# Side-chain recognition between a minibinder and an IS5 family transposase

The target was an IS5 family transposase from Fodinibius.

Target sequence: MIRGLFLQHLYQLSDPQLEDQLIDRLSFRRFAGLPLEQQVPDFSTFWRFRQALAEGGHLEDLFREVTGQLEAKGLILKRGTVVDATIIESAGRPLSDEAREELEQDPSSQIDTDADSTQKGGTHYLGYKGHIGVDVGSKLIRRVSFTEASPHDSTQLETLLSGDERAIFGDKAYPSRDLKLRCRKEGIYYGILDKAYRNRPLSGSQKRRNTRKRRVRRYGEHPFSAIKQRYGMAVATAKTKIRNKAQFIMAALCWNIERSISWAKKEWKVTPAAAT

Starting minibinder: MSRRDRGGTRIVVLTFVRLGRDPILIAVEEVEDPSEAEAAYRRAMERFASMSIEEQRAAIRQAVARFLGTVDEARREGDGLQIIEFVGDADSS

Computed backbone of the complex, before any changes:
């Protein structure tokens, strides 16, 4: 009843622009406290859908199906694939082996015991890694993978490739002699950065090649920024790897759908209305 | 040939459901007038909520396909395109 009175008050303060905003975006309705039980379906059904999607490979299948539609429409340019990874921190703290075992046996615990630790730039992280293969030019994500934080990024390299690439790009975590030889044999551009070692620094030619390769890798930056900031995957907040993986793949799916809509809107806005 | 071939404006309503923090496109419906957009949104939400998981997956695929097909058709026919977006969300306030 209190929400009903509040909604009535907002509608009585009608403004043509306010009504257009309510029609165009439900965000004002949510802010105004619109009674969902009277005008929209029960949102607990959507939570059950999210849970069902996270299980049985449904979300992975959906991601592949949607990505396939984008490919069939020519939105995936296939100029090359950028492989990249990001750390997704868990909200928890690292646990001792004893504490971890105790919590794993407690079904009431909200502490994520699937997360593990890694180190980057001298800083320790507890959490996971999200991995993406991104289409150069379109910035559409073609492949996703989700791991604990400790496995090296290179373990995911082959999983992130679609098999039809004309070029492959990645940072110094991804060098692969086998892939380099295959790229040479098949006429694929090997755009993975060369790695320096303690007693074998990069040559001048290796440095020049790395500089050229870095320019293309920027296509991987926007999907991760959106996944973290817009879709809320800066921190792994769910209990279990399975649930956090589902959130990551969902964010990647949202990026691809939003990117496709944004691409269409930009091209449409460029069409001159004055030509009528 | 439709009336839209004379440079009319097509109006499409995109319905998203927020699953956690992630808005997922579940339906695309073309309407004759912007005033019909809220009704299109409500039909989409009610229909989606009544579906099985397999039907819901198919609805998401079909919504993406319908959007892309509508954009292609509008370009081929020289029509304008107005896009209206709704995001279904659980109110916690």
């Amino acid at each position: 009843m209190i929400r009903g009175l509040f909604l009535q008050h907002l509608y009585q303060l009608s403004d043509p622009q306010l009504e257009d905003q309510l029609i165009d975006r439900l965000s004002f309705r949510r802010f105004a406290g619109l009674p969902l039980e009277q005008q929209v379906p029960d949102f607990s059904t959507f939570w059950r859908f999210r849970q069902a999607l996270a299980e049985g490979g449904h979300l992975e299948d959906l991601f592949r199906e949607v990505t396939g539609q984008l490919e069939a429409k020519g939105l995936i340019l296939k100029r090359g694939t950028v492989v990249d990874a990001t750390i997704i921190e868990s909200a928890g703290r690292p646990l001792s082996d004893e504490a971890r075992e105790e919590l794993e046996q407690d079904p009431s615990s909200q502490i994520d015991t699937d997360a593990d630790s890694t180190q980057k730039g001298g800083t320790h992280y507890l959490g996971y890694k999200g991995h993406i293969g991104v289409d150069v030019g379109s910035k559409l994500i073609r492949r996703v993978s989700f791991t604990e934080a400790s496995p090296h990024d290179s373990t995911q390299l082959e999983t992130l490739l679609s098999g039809d690439e004309r070029a492959i790009f990645g940072d110094k975590a991804y060098p692969s002699r086998d892939l380099k030889l295959r790229c040479r044999k098949e006429g694929i551009y090997y755009g993975i950065l060369d790695k320096a070692y303690r007693n074998r620094p990069l040559s001048g030619s290796q440095k020049r090649r790395n500089t050229r390769k870095r320019r293309v890798r920027r296509y991987g930056e926007h999907p991760f920024s959106a996944i973290k900031q817009r879709y809320g995957m800066a921190v792994a907040t769910a209990k279990t790897k399975i649930r956090n993986k589902a959130q990551f793949i969902m964010a990647a799916l949202c990026w691809n759908i939003e990117r496709s809509i944004s691409w269409a809107k930009k091209e449409w806005k460029v069409t001159p209305a004055a030509a009528t | 040939m439709s009336r839209r071939d004379r440079g009319g404006t097509r109006i499409v309503v995109l319905t998203f459901v927020r699953l956690g923090r992630d808005p997922i496109l579940i339906a695309v419906e073309e309407v004759e007038d912007p005033s019909e957009a809220e009704a299109a949104y409500r039909r989409a939400m009610e229909r989606f909520a009544s579906m099985s998981i397999e039907e819901q997956r198919a609805a998401i695929r079909q919504a993406v396909a319908r959007f892309l097909g509508t954009v292609d058709e509008a370009r081929r026919e020289g029509d304008g395109l107005q896009i209206i977006e709704f995001v279904g969300d659980a109110d916690s306030s």

All structures and effects on binding described here were computational predictions, not experimental measurements.

## The binder's strands and second helix

The replacement E85D was strongly disfavored by the calculation, and the starting design remained the parent sequence. Glu85, on the binder's third strand, had formed a salt bridge with target Lys265. Aspartate kept the charge on a side chain one methylene shorter, but the variant could not be placed reliably on the target, so insufficient reach was only a possible explanation.

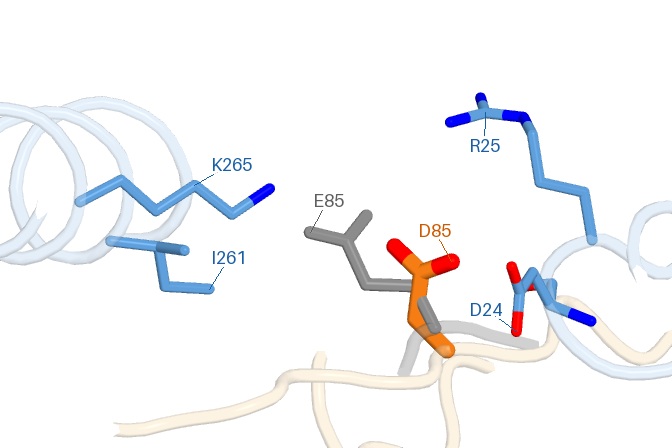
E85D laid onto the parent's pose near target Asp24, Arg25, Ile261 and Lys265, with the old side chain gray, the new one orange and target residues blue. Dashes in these pictures mark polar contacts in a single prediction; a bond that most other predictions lack is treated as absent in the text.

D22F was predicted to bind far better and became the parent sequence. On the binder's second strand, Asp22 had lain against target Met250 and Cys254, poor partners for a carboxylate. Phenylalanine kept both and also reached target Tyr231, Gln247 and Ala251, while the binder shifted and its Pro23 left Tyr231. The gain probably came from filling a largely nonpolar pocket and removing a charge from it.

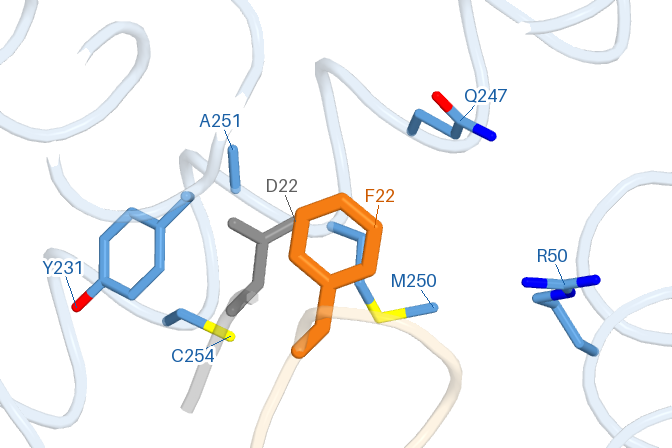
D22F among target Arg50, Tyr231, Gln247, Met250, Ala251 and Cys254.

For V64N, the predicted effect was strongly negative, and valine was retained. Val64, in the binder's second helix, had rested against target Val66, Gln69 and Ile257. The variant gave no dependable model of the complex, although burying a polar amide between aliphatic side chains would be expected to carry a desolvation cost.

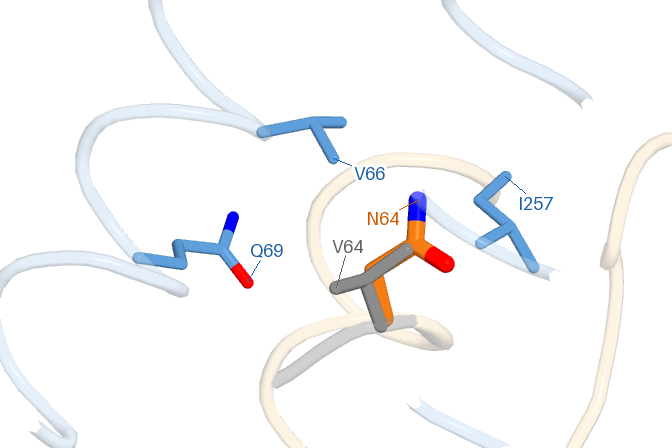
V64N laid onto the parent's pose, with target Val66, Gln69 and Ile257.

L19R was predicted to be highly deleterious and was set aside. Leu19, on the binder's first strand, had touched target Phe49. Arginine lay against target Arg50 instead, and binder Arg57 lost its packing against target His58 as the pose changed. Exchanging a hydrophobic contact for two neighboring positive charges plausibly explained the penalty.

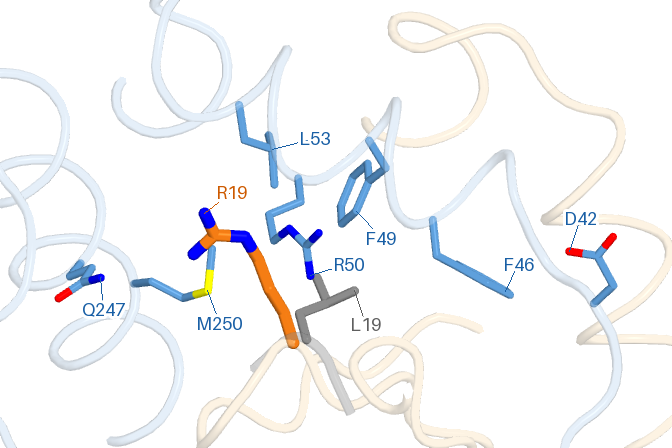
L19R with nearby target residues, including Phe46, Phe49, Arg50 and Met250.

The L14E variant was predicted to bind much worse, leaving the parent sequence unchanged. Leu14, also on the binder's first strand, had leaned on target Ile261. Glutamate only grazed that residue, and in the altered pose binder Phe67 lost target Ala264. A carboxylate seemed poorly suited to this nonpolar face of the target helix.

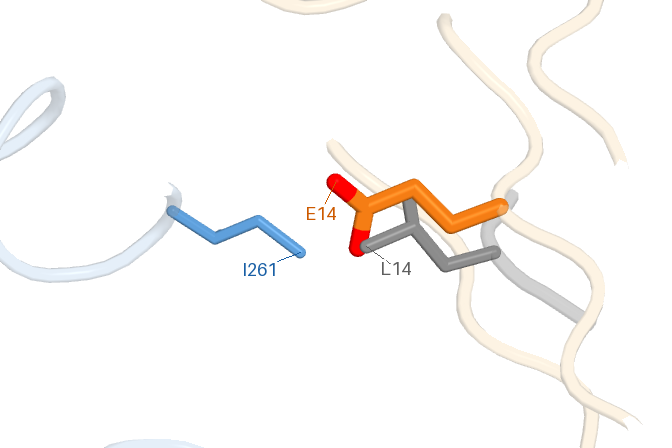
L14E beside target Ile261.

## Contacts around target Trp268, Tyr231 and Lys73

R75K was predicted to be neutral and was not carried forward. In the parent sequence, Arg75 of the binder's second helix lay against target Trp263; with the binder repositioned, lysine met target Glu267 and Trp268, and binder Arg57 no longer rested on target His58. Either long, cationic side chain could apparently find a tryptophan to lie against.

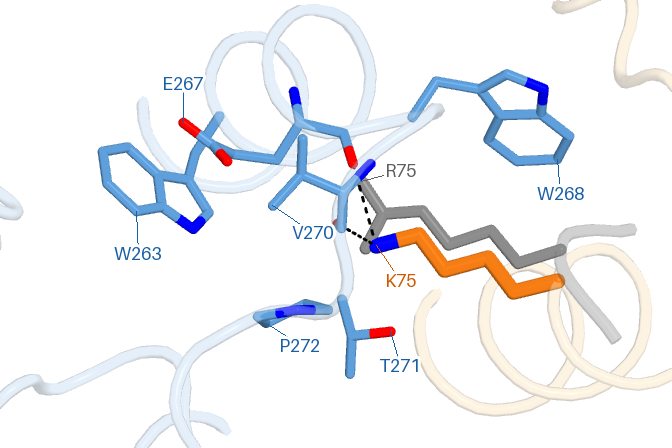
R75K with target Trp263, Glu267, Trp268, Val270, Thr271 and Pro272.

R21S was predicted to be harmless but offered no clear advantage, so arginine stayed. Arg21, in a binder loop, had touched target Gly232. Serine contacted target Tyr231 and hydrogen-bonded to its backbone, and a shift brought binder Pro23 back against that tyrosine. These contacts may have offset the loss of the longer side chain.

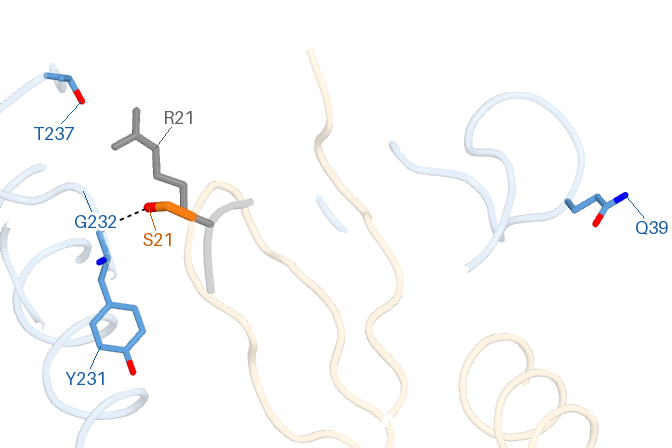
R21S near target Gln39, Tyr231, Gly232 and Thr237.

L68A was strongly disfavored by the calculation and was dropped. From the binder's second helix, Leu68 had spanned target Gln69, Leu70 and Lys73, whereas alanine reached only Lys73 in a shifted pose. Since alanine suits helices well, lost hydrophobic packing was a likelier cause than a weakened helix.

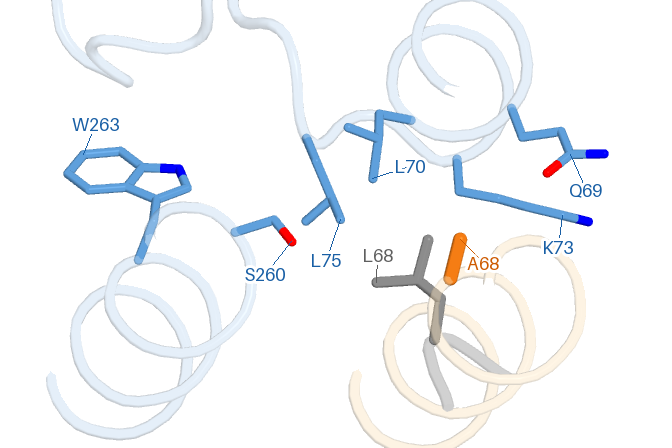
L68A with target Gln69, Leu70, Lys73, Leu75, Ser260 and Trp263.

F22A had a negative predicted effect, and Phe22 was kept on the binder's second strand. Alanine still touched target Met250 and Cys254 but gave up Tyr231, Gln247 and Ala251. Binder Pro23 moved against target Cys254, evidently without making up the difference. Because alanine is also uncharged, the result suggested that the ring contributed through its own packing, beyond simply removing the original aspartate.

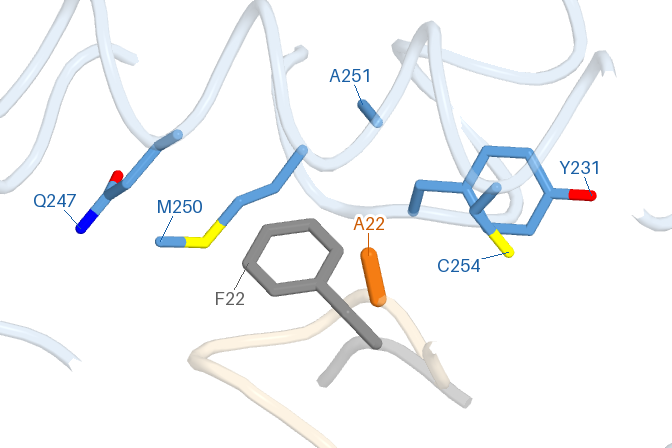
F22A among target Tyr231, Gln247, Met250, Ala251 and Cys254.

## The binder's third strand and tail

E85Q was neither favored nor disfavored by the calculation, and the parent sequence kept glutamate. The salt bridge to target Lys265 disappeared, the pose shifted, and glutamine made only glancing contact with target Ile261 and Lys265. The charge therefore appeared dispensable. Set beside E85D, this suggested that the length of the polar side chain mattered more.

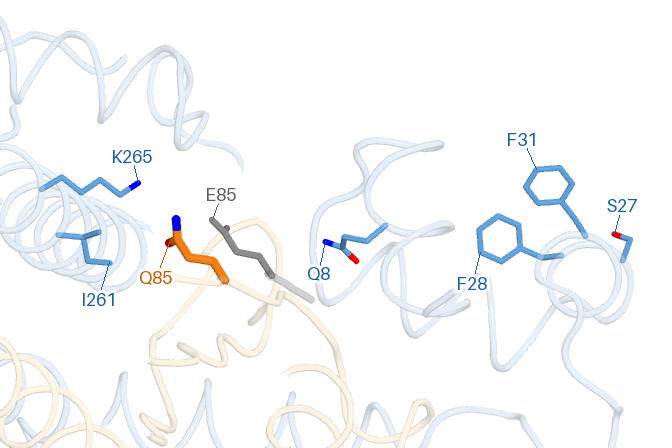
E85Q with target Gln8, Ser27, Phe28, Phe31, Ile261 and Lys265.

Q82Y was predicted to be very harmful and was not adopted. Gln82, on the binder's third strand, had had no consistent partner on the target. Tyrosine reached target Leu10, and the binder moved so that its Val87 met target Phe31. These added contacts did not explain the penalty, though they may have come at the expense of a better overall fit.

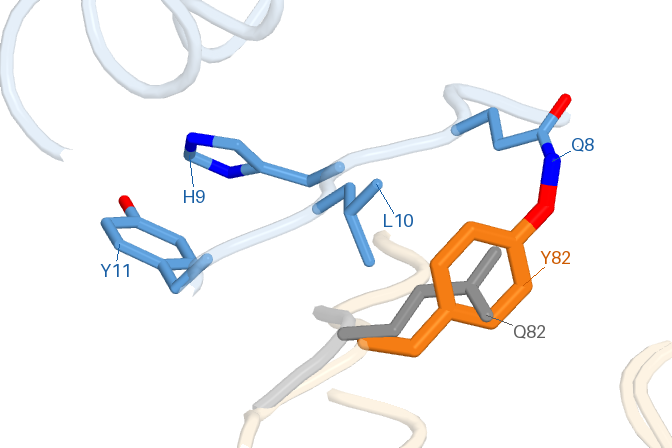
Q82Y near target Gln8, His9, Leu10 and Tyr11, with the parent binder laid onto the variant's pose.

With E85F, the binder was predicted to bind far worse, and glutamate again stayed. Phenylalanine exchanged the salt bridge for contacts with target Leu10, Phe28 and Ile261. In the rearranged complex, binder Leu68 gained target Trp263, while binder Arg57 lost its packing with target His58. Since glutamine had been tolerated without the salt bridge, the bulky ring and the accompanying displacement were the more likely causes.

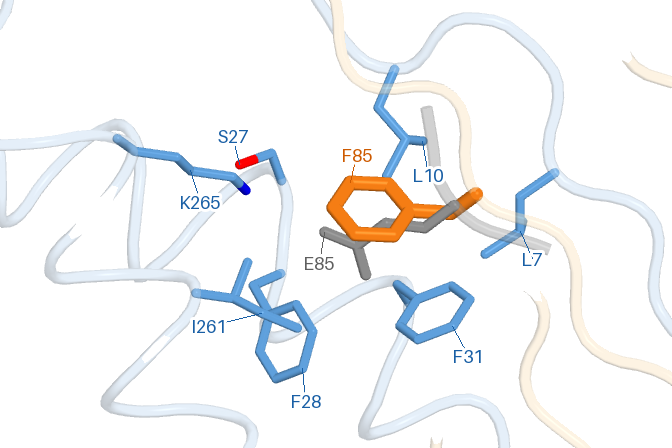
E85F with surrounding target residues, including Leu10, Phe28, Ile261 and Lys265.

The predicted effect of S92Q was neutral, and it was not kept. Ser92, in the binder's tail, had made no lasting contact, and glutamine merely brushed target Met1, Ala32 and Phe43 in a shifted pose. The position seemed too peripheral for this polar exchange to matter.

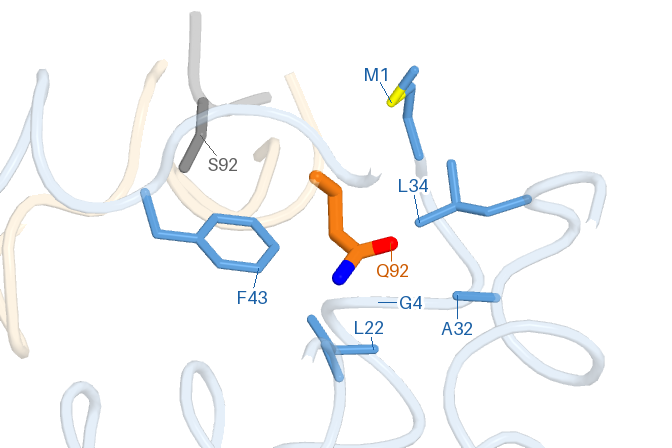
S92Q near target residues including Met1, Ala32 and Phe43, with the parent binder laid onto the variant's pose.

## The surfaces around target Met250 and Phe49

I24M was predicted to be beneficial and joined D22F in the parent sequence. On the binder's second strand, Ile24 had contacted target Met250. Methionine kept that contact and extended to target Leu253, while an adjustment of the pose returned binder Pro23 to target Tyr231. A longer, unbranched side chain probably followed this nonpolar surface more readily than the beta-branched isoleucine.

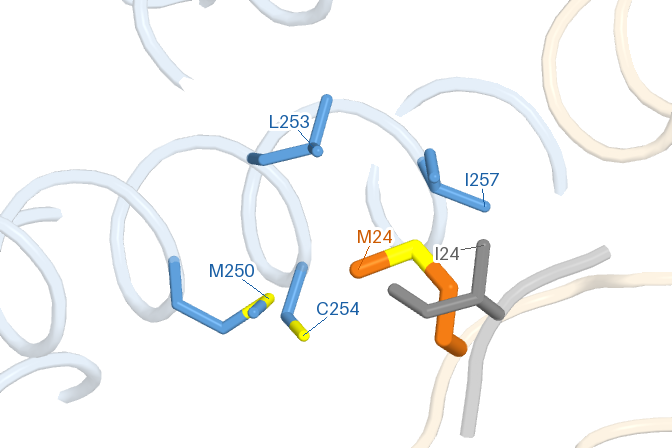
I24M with target Met250, Leu253, Cys254 and Ile257.

Q56F was favored by the calculation and was carried forward. Gln56, in the binder's second helix, had lain against target Phe49; phenylalanine engaged both Phe49 and Leu53. As the binder resettled, its Ile53 gained target Leu53 and His58, whereas its Val17 and Met45 left target Phe46 and its Phe48 left target Phe49. The ring's closer match to an aromatic and aliphatic patch apparently outweighed those losses.

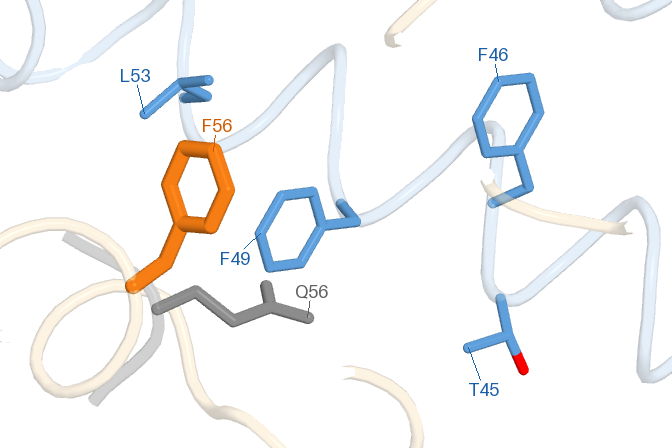
Q56F with target Thr45, Phe46, Phe49 and Leu53.

## The interface as a whole

The best design of the series was D22F+I24M+Q56F. It was predicted to bind far better than the starting design, and its interface was modelled with confidence.

Final sequence: MSRRDRGGTRIVVLTFVRLGRFPMLIAVEEVEDPSEAEAAYRRAMERFASMSIEEFRAAIRQAVARFLGTVDEARREGDGLQIIEFVGDADSS

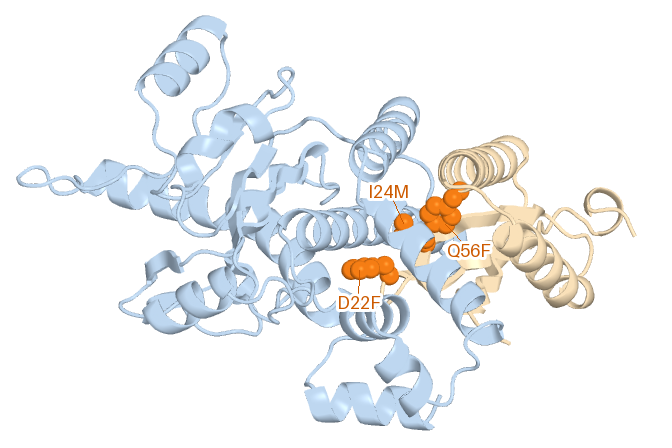
The whole final complex, with the target pale blue, the binder pale orange and the side chains of D22F+I24M+Q56F as orange spheres.

The predictions favored a binder that covered the target's helical surfaces with well-fitted hydrophobic side chains. On the second strand, this meant an aromatic ring at position 22, between target Tyr231 and Cys254, and a flexible nonpolar chain at 24, beside target Met250. On the second helix, it meant phenylalanine at 56 against target Phe49 and Leu53, valine at 64 against target Val66 and Ile257, and leucine at 68 against target Leu70 and Lys73. Leucine was preferred at first-strand positions 14 and 19, which faced target Ile261 and Phe46, respectively, in the final model.

The polar positions allowed some latitude: the binder tolerated serine at 21, lysine at 75 and glutamine at 92, while position 85 accepted a polar side chain of glutamate's length, charged or not. The calculation disfavored charged or polar groups at the nonpolar sites, a positive charge beside target Arg50, truncation of binder Phe22 or Leu68, and aspartate at 85. It also disfavored aromatic rings at binder positions 82 and 85, even though they made new contacts. Added bulk was predicted to help only where it extended packing on a nonpolar patch that the side chain already touched.